Side-chain changes in a nanobody against a DUF5615 protein

The target was an archaeal DUF5615 domain-containing protein: MGKDEFFSEVVLDEDVPIQIGYKLEGRDIEILSHESSASDKEVLSFAVESEAPLLTKDEDFRERNEEFEHFGILIDNQMHLRDWNLVADTIEKILENIPKEDLRDNVWRVSDYYGVF

The starting nanobody, numbered sequentially rather than by an antibody scheme, was: QVQLVESGGSLVQPGGSLRLSCAASGRTSSIVAMGWFRQAPGKEREFVAAIDWDGGDTNYADSAKGRFTLSRDNTKNTVYLQMNSLKPDDTAVYYCAALVKLRRGSGYILKDYWGQGTQVTVSS

Predicted complex (target, then binder):
């Protein structure tokens, strides 16, 4: 499997704890974000322009999945209450184990993958 | 650019304590987080601790929790890692890393900058 088969980047919605980004950068995953106070549509458009999946706490992005093509939406609405080491490890494993073509245009509940890989 | 200078690595006995420091210089106004990773011979680099630059929130790897304390000096762009109850398994090169915002279109990327590392050895 080549590295073009899997994402090594992710867009963080502004509500995602920055320390999750810090941990992912330590694992060679590029972190992008939109400027503060952006609407959900602007954030998703940025992720699509960046050809990257979106990580968010906001369940409202499920509605955007039906409206737009995208590179995957990863959601955990309780993310900041969790062990951030566990969250970062799980995001890395999702990106490493789910190819781009399977990740895109789907919504993924991050908490379904804790301990799975 | 941002430059990071670590200091404080040393040889210590098990159960001992050590304080690492990392000073950031250069374009430090865009730093959003700083902290520490470590790498033992033959192992992958692993997260140790980080502190958010804005709110001061800290986070620790499980192996560090309860024994290590990360703090910062807001006026000097410096972070400190106080390491207590050191074990042989803590032997590693400790790297300071800073996360910096860089503009990219309508958003930004987070780019990491790394120090040269400082050796910590815990041995009888």
């Amino acid at each position: 499997m080549g590295k073009d088969e899997f994402f090594s980047e992710v867009v963080l919605d502004e509500d995602v704890p920055i320390q999750i980004g810090y941990k992912l950068e330590g694992r060679d995953i590029e972190i992008l974000s939109h400027e503060s106070s952006a609407s959900d549509k602007e954030v998703l458009s940025f992720a699509v322009e960046s050809e990257a999946p979106l990580l968010t706490k906001d369940e409202d992005f499920r509605e955007r999945n039906e409206e737009f093509e995208h590179f995957g939406i990863l959601i955990d609405n309780q993310m900041h209450l969790r062990d951030w080491n566990l969250v970062a490890d799980t995001i890395e494993k999702i990106l490493e184990n789910i190819p781009k073509e399977d990740l895109r245009d789907n919504v993924w509940r991050v908490s379904d993958y804790y301990g799975v890989f | 650019q941002v430059q990071l200078v670590e200091s404080g690595g040393s040889l210590v006995q098990p159960g001992g304590s050590l304080r690492l420091s990392c000073a950031a210089s250069g374009r430090t106004s865009s730093i959003v987080a700083m902290g520490w990773f470590r790498q033992a011979p033959g192992k992958e680099r692993e997260f140790v601790a980080a502190i958010d630059w804005d709110g001061g929130d800290t986070n620790y790897a499980d192996s560090a929790k309860g024994r290590f304390t990360l703090s910062r000096d807001n006026t000097k762009n410096t972070v400190y890692l106080q390491m207590n109850s050191l074990k042989p398994d803590d032997t590693a090169v400790y790297y300071c890393a800073a996360l910096v915002k860089l503009r990219r279109g309508s958003g930004y990327i987070l780019k990491d900058y790394w120090g040269q590392g400082t050796q910590v050895t815990v041995s009888s």

Nothing was measured at the bench; all structures and effects on binding were computed predictions.

The first mutant combined T58N in CDR2 with S106G in CDR3, and the prediction was a large loss of binding. T58 had only grazed target Q19, while S106 had made a main-chain hydrogen bond with the backbone of target E35. The mutant could not be placed reliably on the target, so there were no new contacts to inspect. Glycine can make the same backbone bond, but its flexibility may have loosened the loop, although the effect could not be separated from that of T58N.

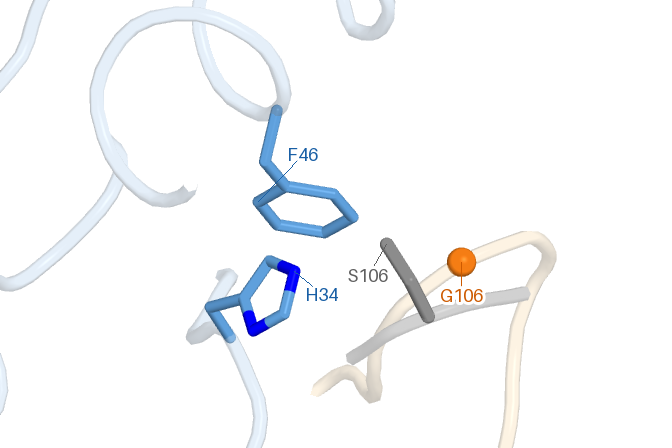
The S106G change, with the old side chain in gray, the new residue in orange, and target H34 and F46 in blue. Only one of the repeated predictions is pictured each time, with dashes for its possible hydrogen bonds; a bond that most other predictions lack is treated as absent in the text.

Y108L, in CDR3, greatly weakened the predicted affinity. The tyrosine had paired its backbone with that of target S33, hydrogen-bonded to the same serine, and lain against S33 and H34. With leucine, no trustworthy complex emerged. Leucine has neither a flat ring nor a hydroxyl, so it was probably a poor match for this polar stretch of target strand.

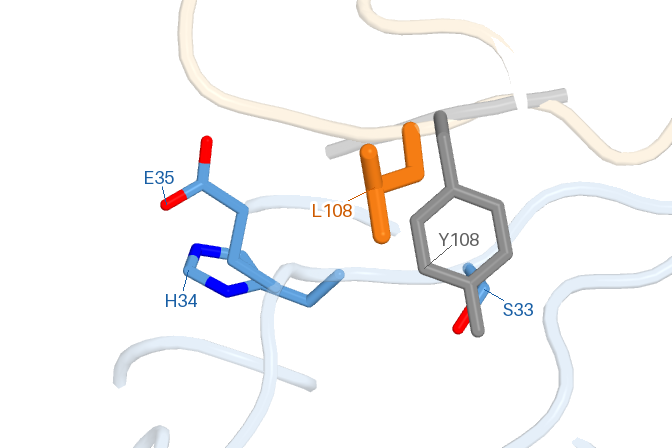
Y108L beside target S33, H34 and E35.

The expected effect of V32I in CDR1 together with N59H in CDR2 was much weaker binding. In the baseline, V32 rested on target I18, and N59 hydrogen-bonded to target K23 while touching W84. Both replacements were larger and may have crowded these helical residues, but the mutant's position was too uncertain to show this or to single out either change.

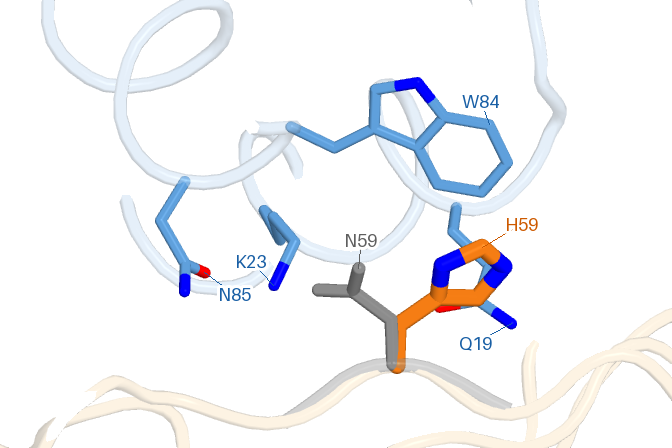
N59H, superposed on the baseline pose, with target Q19, K23, W84 and N85.

The binder bearing L99I and L110D, both in CDR3, fell far short of the baseline in the predictions. L99 had nestled among target I18, Y22 and E25, and L110 had both packed against target I31 and bonded to its backbone. No convincing binding mode remained. A carboxylate against an isoleucine would be costly to desolvate, and branching closer to the backbone at 99 could have spoiled the fit, so either change might have been responsible.

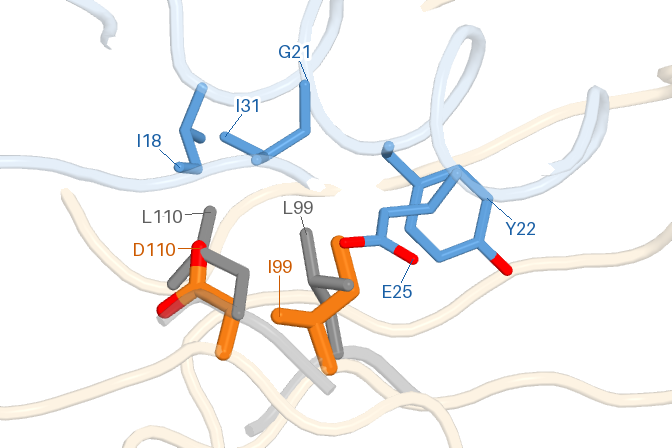
L99I and L110D, overlaid on the baseline pose, with target I18, G21, Y22, E25 and I31.

Under L110G alone, modelled affinity dropped steeply, and again the complex was poorly defined. Glycine removed the side chain that had covered target I31, and it probably also made the backbone pairing harder to hold. This suggested that position 110 needed hydrophobic bulk as well as its main-chain bond.

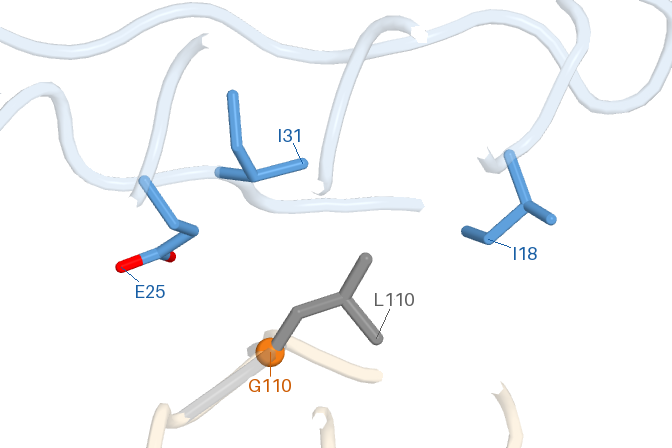
L110G, placed on the baseline pose, near target I18, E25 and I31.

Next came G107S with D112T, both in CDR3, and the predicted call was sharply reduced binding. G107 had skimmed target S33, H34, E35 and F46, while D112 had sat against target E25 despite their like charges. The mutant had no dependable docked position. Removing that repulsion might have been expected to help, so perhaps the loop needed glycine at 107, or the β-branched threonine fitted badly at 112. The starting design remained the baseline.

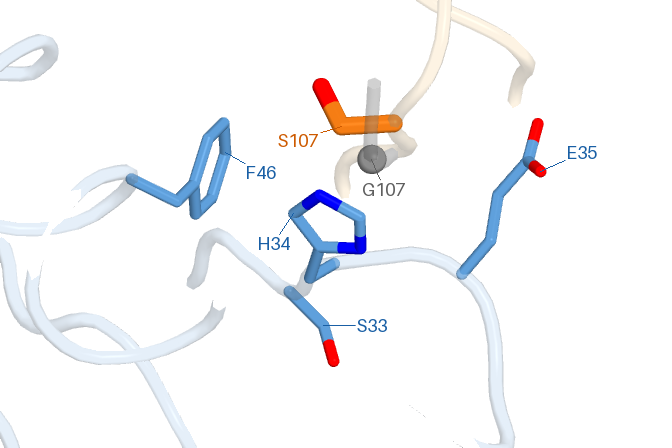
G107S alongside target S33, H34, E35 and F46.

S106R with D112L greatly improved the predicted affinity. Where S106 had offered a backbone bond to target E35, the arginine reached target E49 and formed a salt bridge. L112 kept the contact with target E25, now without the repulsion, and also leaned on target Y22. Nearby, binder I109 moved from target L32 to E30, and binder Y108 gave up a hydrogen bond to target S33 and its packing on H34. Both changes made electrostatic sense against an acidic surface, though neither was tested alone. This mutant became the baseline.

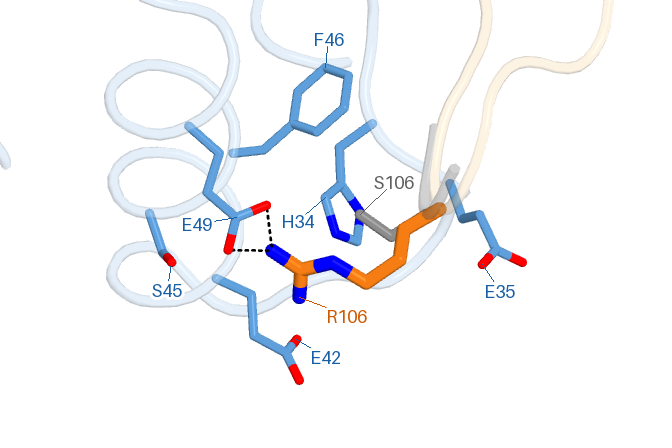
S106R with target H34, E35, E42, S45, F46 and E49.

With D52Y in CDR2 and L112I, binding was expected to become much weaker. Y52 kept the aspartate's contacts with target I18 and Q19 and added Y22, but lost the hydrogen bond to Q19. The backbone bonds from binder A50 and D57 to that glutamine went too, as did the contact of binder A33 with target Y22. New framework contacts with target G26 and R27 came with an unfavorable approach of binder E44 to target E92. Since I112 touched the same residues as leucine had, the disrupted bonding around Q19 was the likelier cause, though branching at 112 could have contributed.

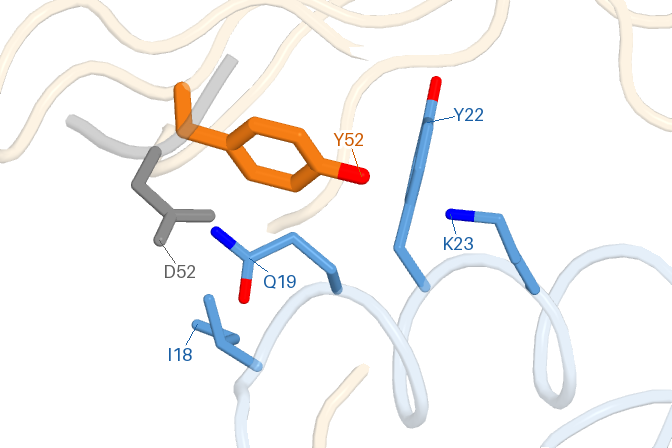
D52Y facing target I18, Q19, Y22 and K23.

The mutant carrying G35D in CDR1 and L112Y was computed to perform far worse than the baseline. Both positions had bordered target Y22, G35 through a backbone hydrogen bond and L112 through packing that extended to target E25. No reliable arrangement was found for the mutant. A new charge and a bulky ring may simply have left the target's tyrosine too little room.

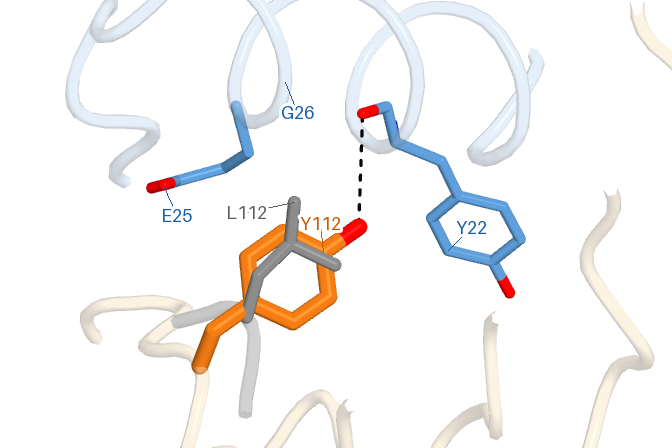
L112Y next to target Y22, E25 and G26.

Under A50K in CDR2 and G107L, predicted affinity went down heavily. A50 had lain against target Y22 with its backbone bonded to Q19, and G107 had passed lightly over target S33 to E35 and F46. Each change put a long side chain where there had been little or none. Crowding was a plausible explanation, but without a credible complex it could not be assigned to either site.

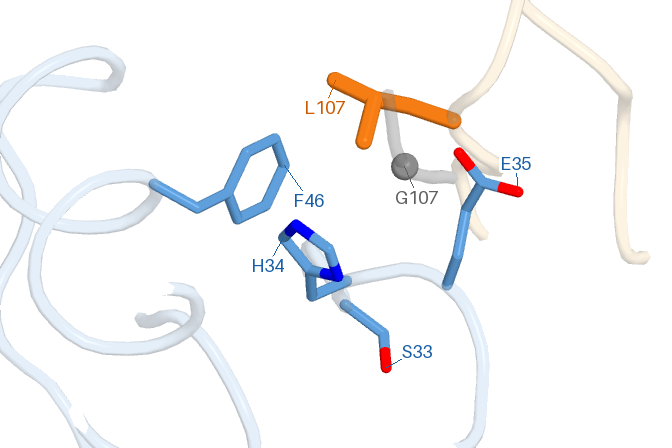
G107L, superposed on the baseline pose, with target S33, H34, E35 and F46.

For A50E with the CDR3 change K111M, the prediction was a large reduction in binding. E50 packed against target Q19 and Y22, but its backbone no longer bonded to Q19, and neither did that of binder D57. M111, like the lysine, only brushed target E25. The contacts pointed toward position 50, although both changes also made the binder more negative against an already acidic site.

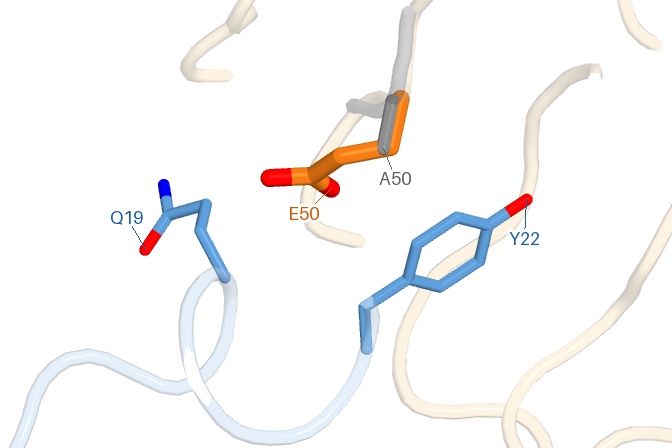
A50E beside target Q19 and Y22.

L99F on its own severely weakened the modelled affinity. Leucine had spanned target I18, Y22 and E25, whereas phenylalanine touched only Y22. Binder V32 also parted from target I18, and the backbone bonds from binder G35 to target Y22 and from binder A50 to target Q19 disappeared. The rigid ring seemed to wedge the surfaces apart at a site where shape mattered more than added hydrophobic area.

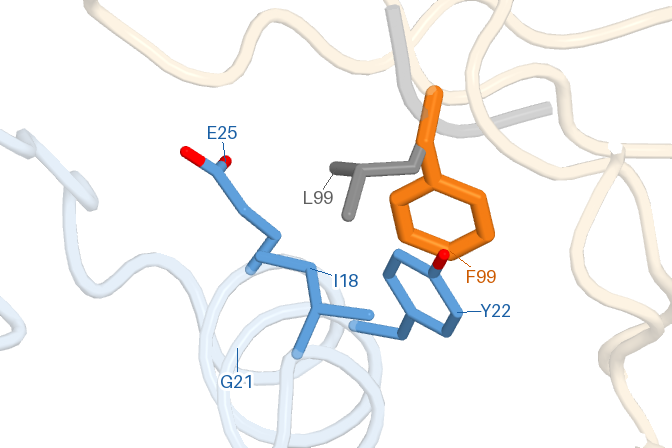
L99F among target I18, G21, Y22 and E25.

The expected effect of A33V in CDR1 with L112N was stronger binding. Valine kept the alanine's contact with target Y22 and extended to I18. Asparagine preserved the leucine's packing on target Y22 and E25 while adding hydrogen bonds to the Y22 backbone and, through both side chain and main chain, to E25. Elsewhere, binder E44, F47 and A97 gained packing on target R27, N85 and Y22 respectively, while binder V32 and D52 lost touch with target I18, and binder A50 lost its bond to target Q19. A neutral amide looked well suited to the neighboring glutamate, but the valine could equally have contributed. Both changes were carried forward.

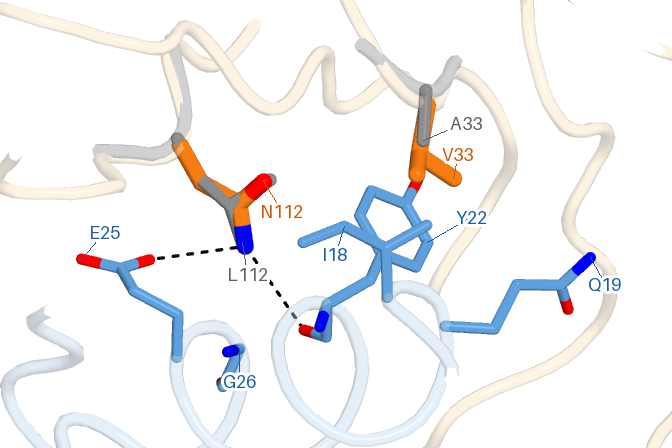
L112N and A33V with target I18, Q19, Y22, E25 and G26.

The binder bearing L110Y outperformed this new baseline in the predictions. Tyrosine retained the backbone pairing and packing with target I31, spread across I18, L32 and S33, and hydrogen-bonded to S33. Binder V33 also picked up target Q19, and binder N59 packed on target W84 and bonded to N85. The ring apparently bridged the target's strand and helix, consistent with the earlier losses when glycine or aspartate stood here. Y110 joined the baseline.

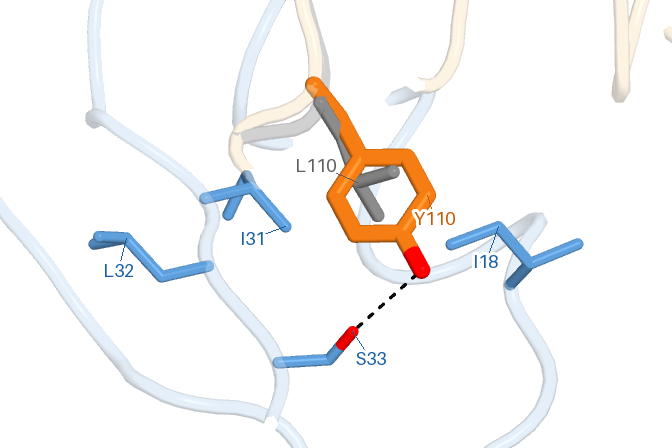
L110Y against target I18, I31, L32 and S33.

Under R106H, predicted affinity held about steady. In the baseline, R106 made a backbone bond with target E35, a hydrogen bond to S45 and the salt bridge with E49. Histidine kept the backbone bond and exchanged the others for a hydrogen bond to E35, while binder N112 lost its bond to the backbone of target Y22. The new bond may have offset the losses, which suggested that the salt bridge was not essential. Arginine was retained.

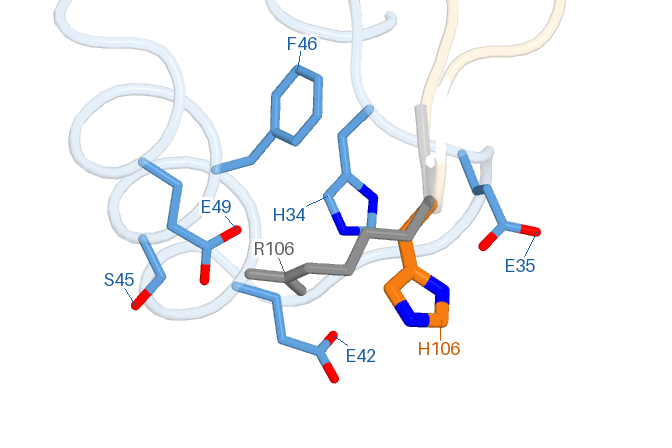
R106H with target H34, E35, E42, S45, F46 and E49.

The best design overall carried A33V, S106R, L110Y and D112N. It had a confidently modelled interface and was predicted to bind far better than the starting nanobody: QVQLVESGGSLVQPGGSLRLSCAASGRTSSIVVMGWFRQAPGKEREFVAAIDWDGGDTNYADSAKGRFTLSRDNTKNTVYLQMNSLKPDDTAVYYCAALVKLRRGRGYIYKNYWGQGTQVTVSS

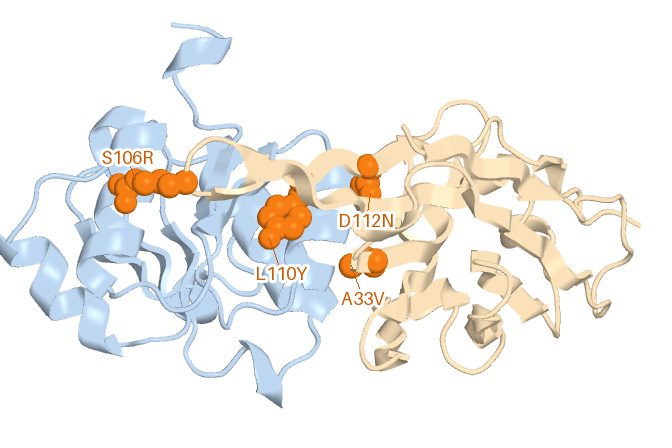
The whole final complex, with the target in pale blue, the binder in pale orange, and the side chains that differ from the start as orange spheres.

Taken together, the predictions favored a close, uncrowded fit around target Y22 and its helix. On the binder, that meant glycine at 35, alanine at 50 and 97, a small hydrophobic residue such as valine at 33, and leucine at 99, with the untested framework residues F37 and F47 alongside. They also favored keeping the hydrogen bonds from binder D52 and D57 to target Q19, and binder N59 beside target W84 and N85.

Along the target strand from E30 to H34, the predictions favored backbone pairing with CDR3, supported by tyrosines at binder positions 108 and 110 and probably by glycine at 107. Near the target's glutamates, they favored arginine or histidine at 106 and a neutral residue at 112, with asparagine in the best combination. The clearest things to avoid were phenylalanine at 99, leucine at 108 and glycine at 110. With less certainty, because those changes came in pairs, the predictions also argued against bulky or charged residues at 35 and 50, a ring at 52, and acidic side chains at 110 or 112.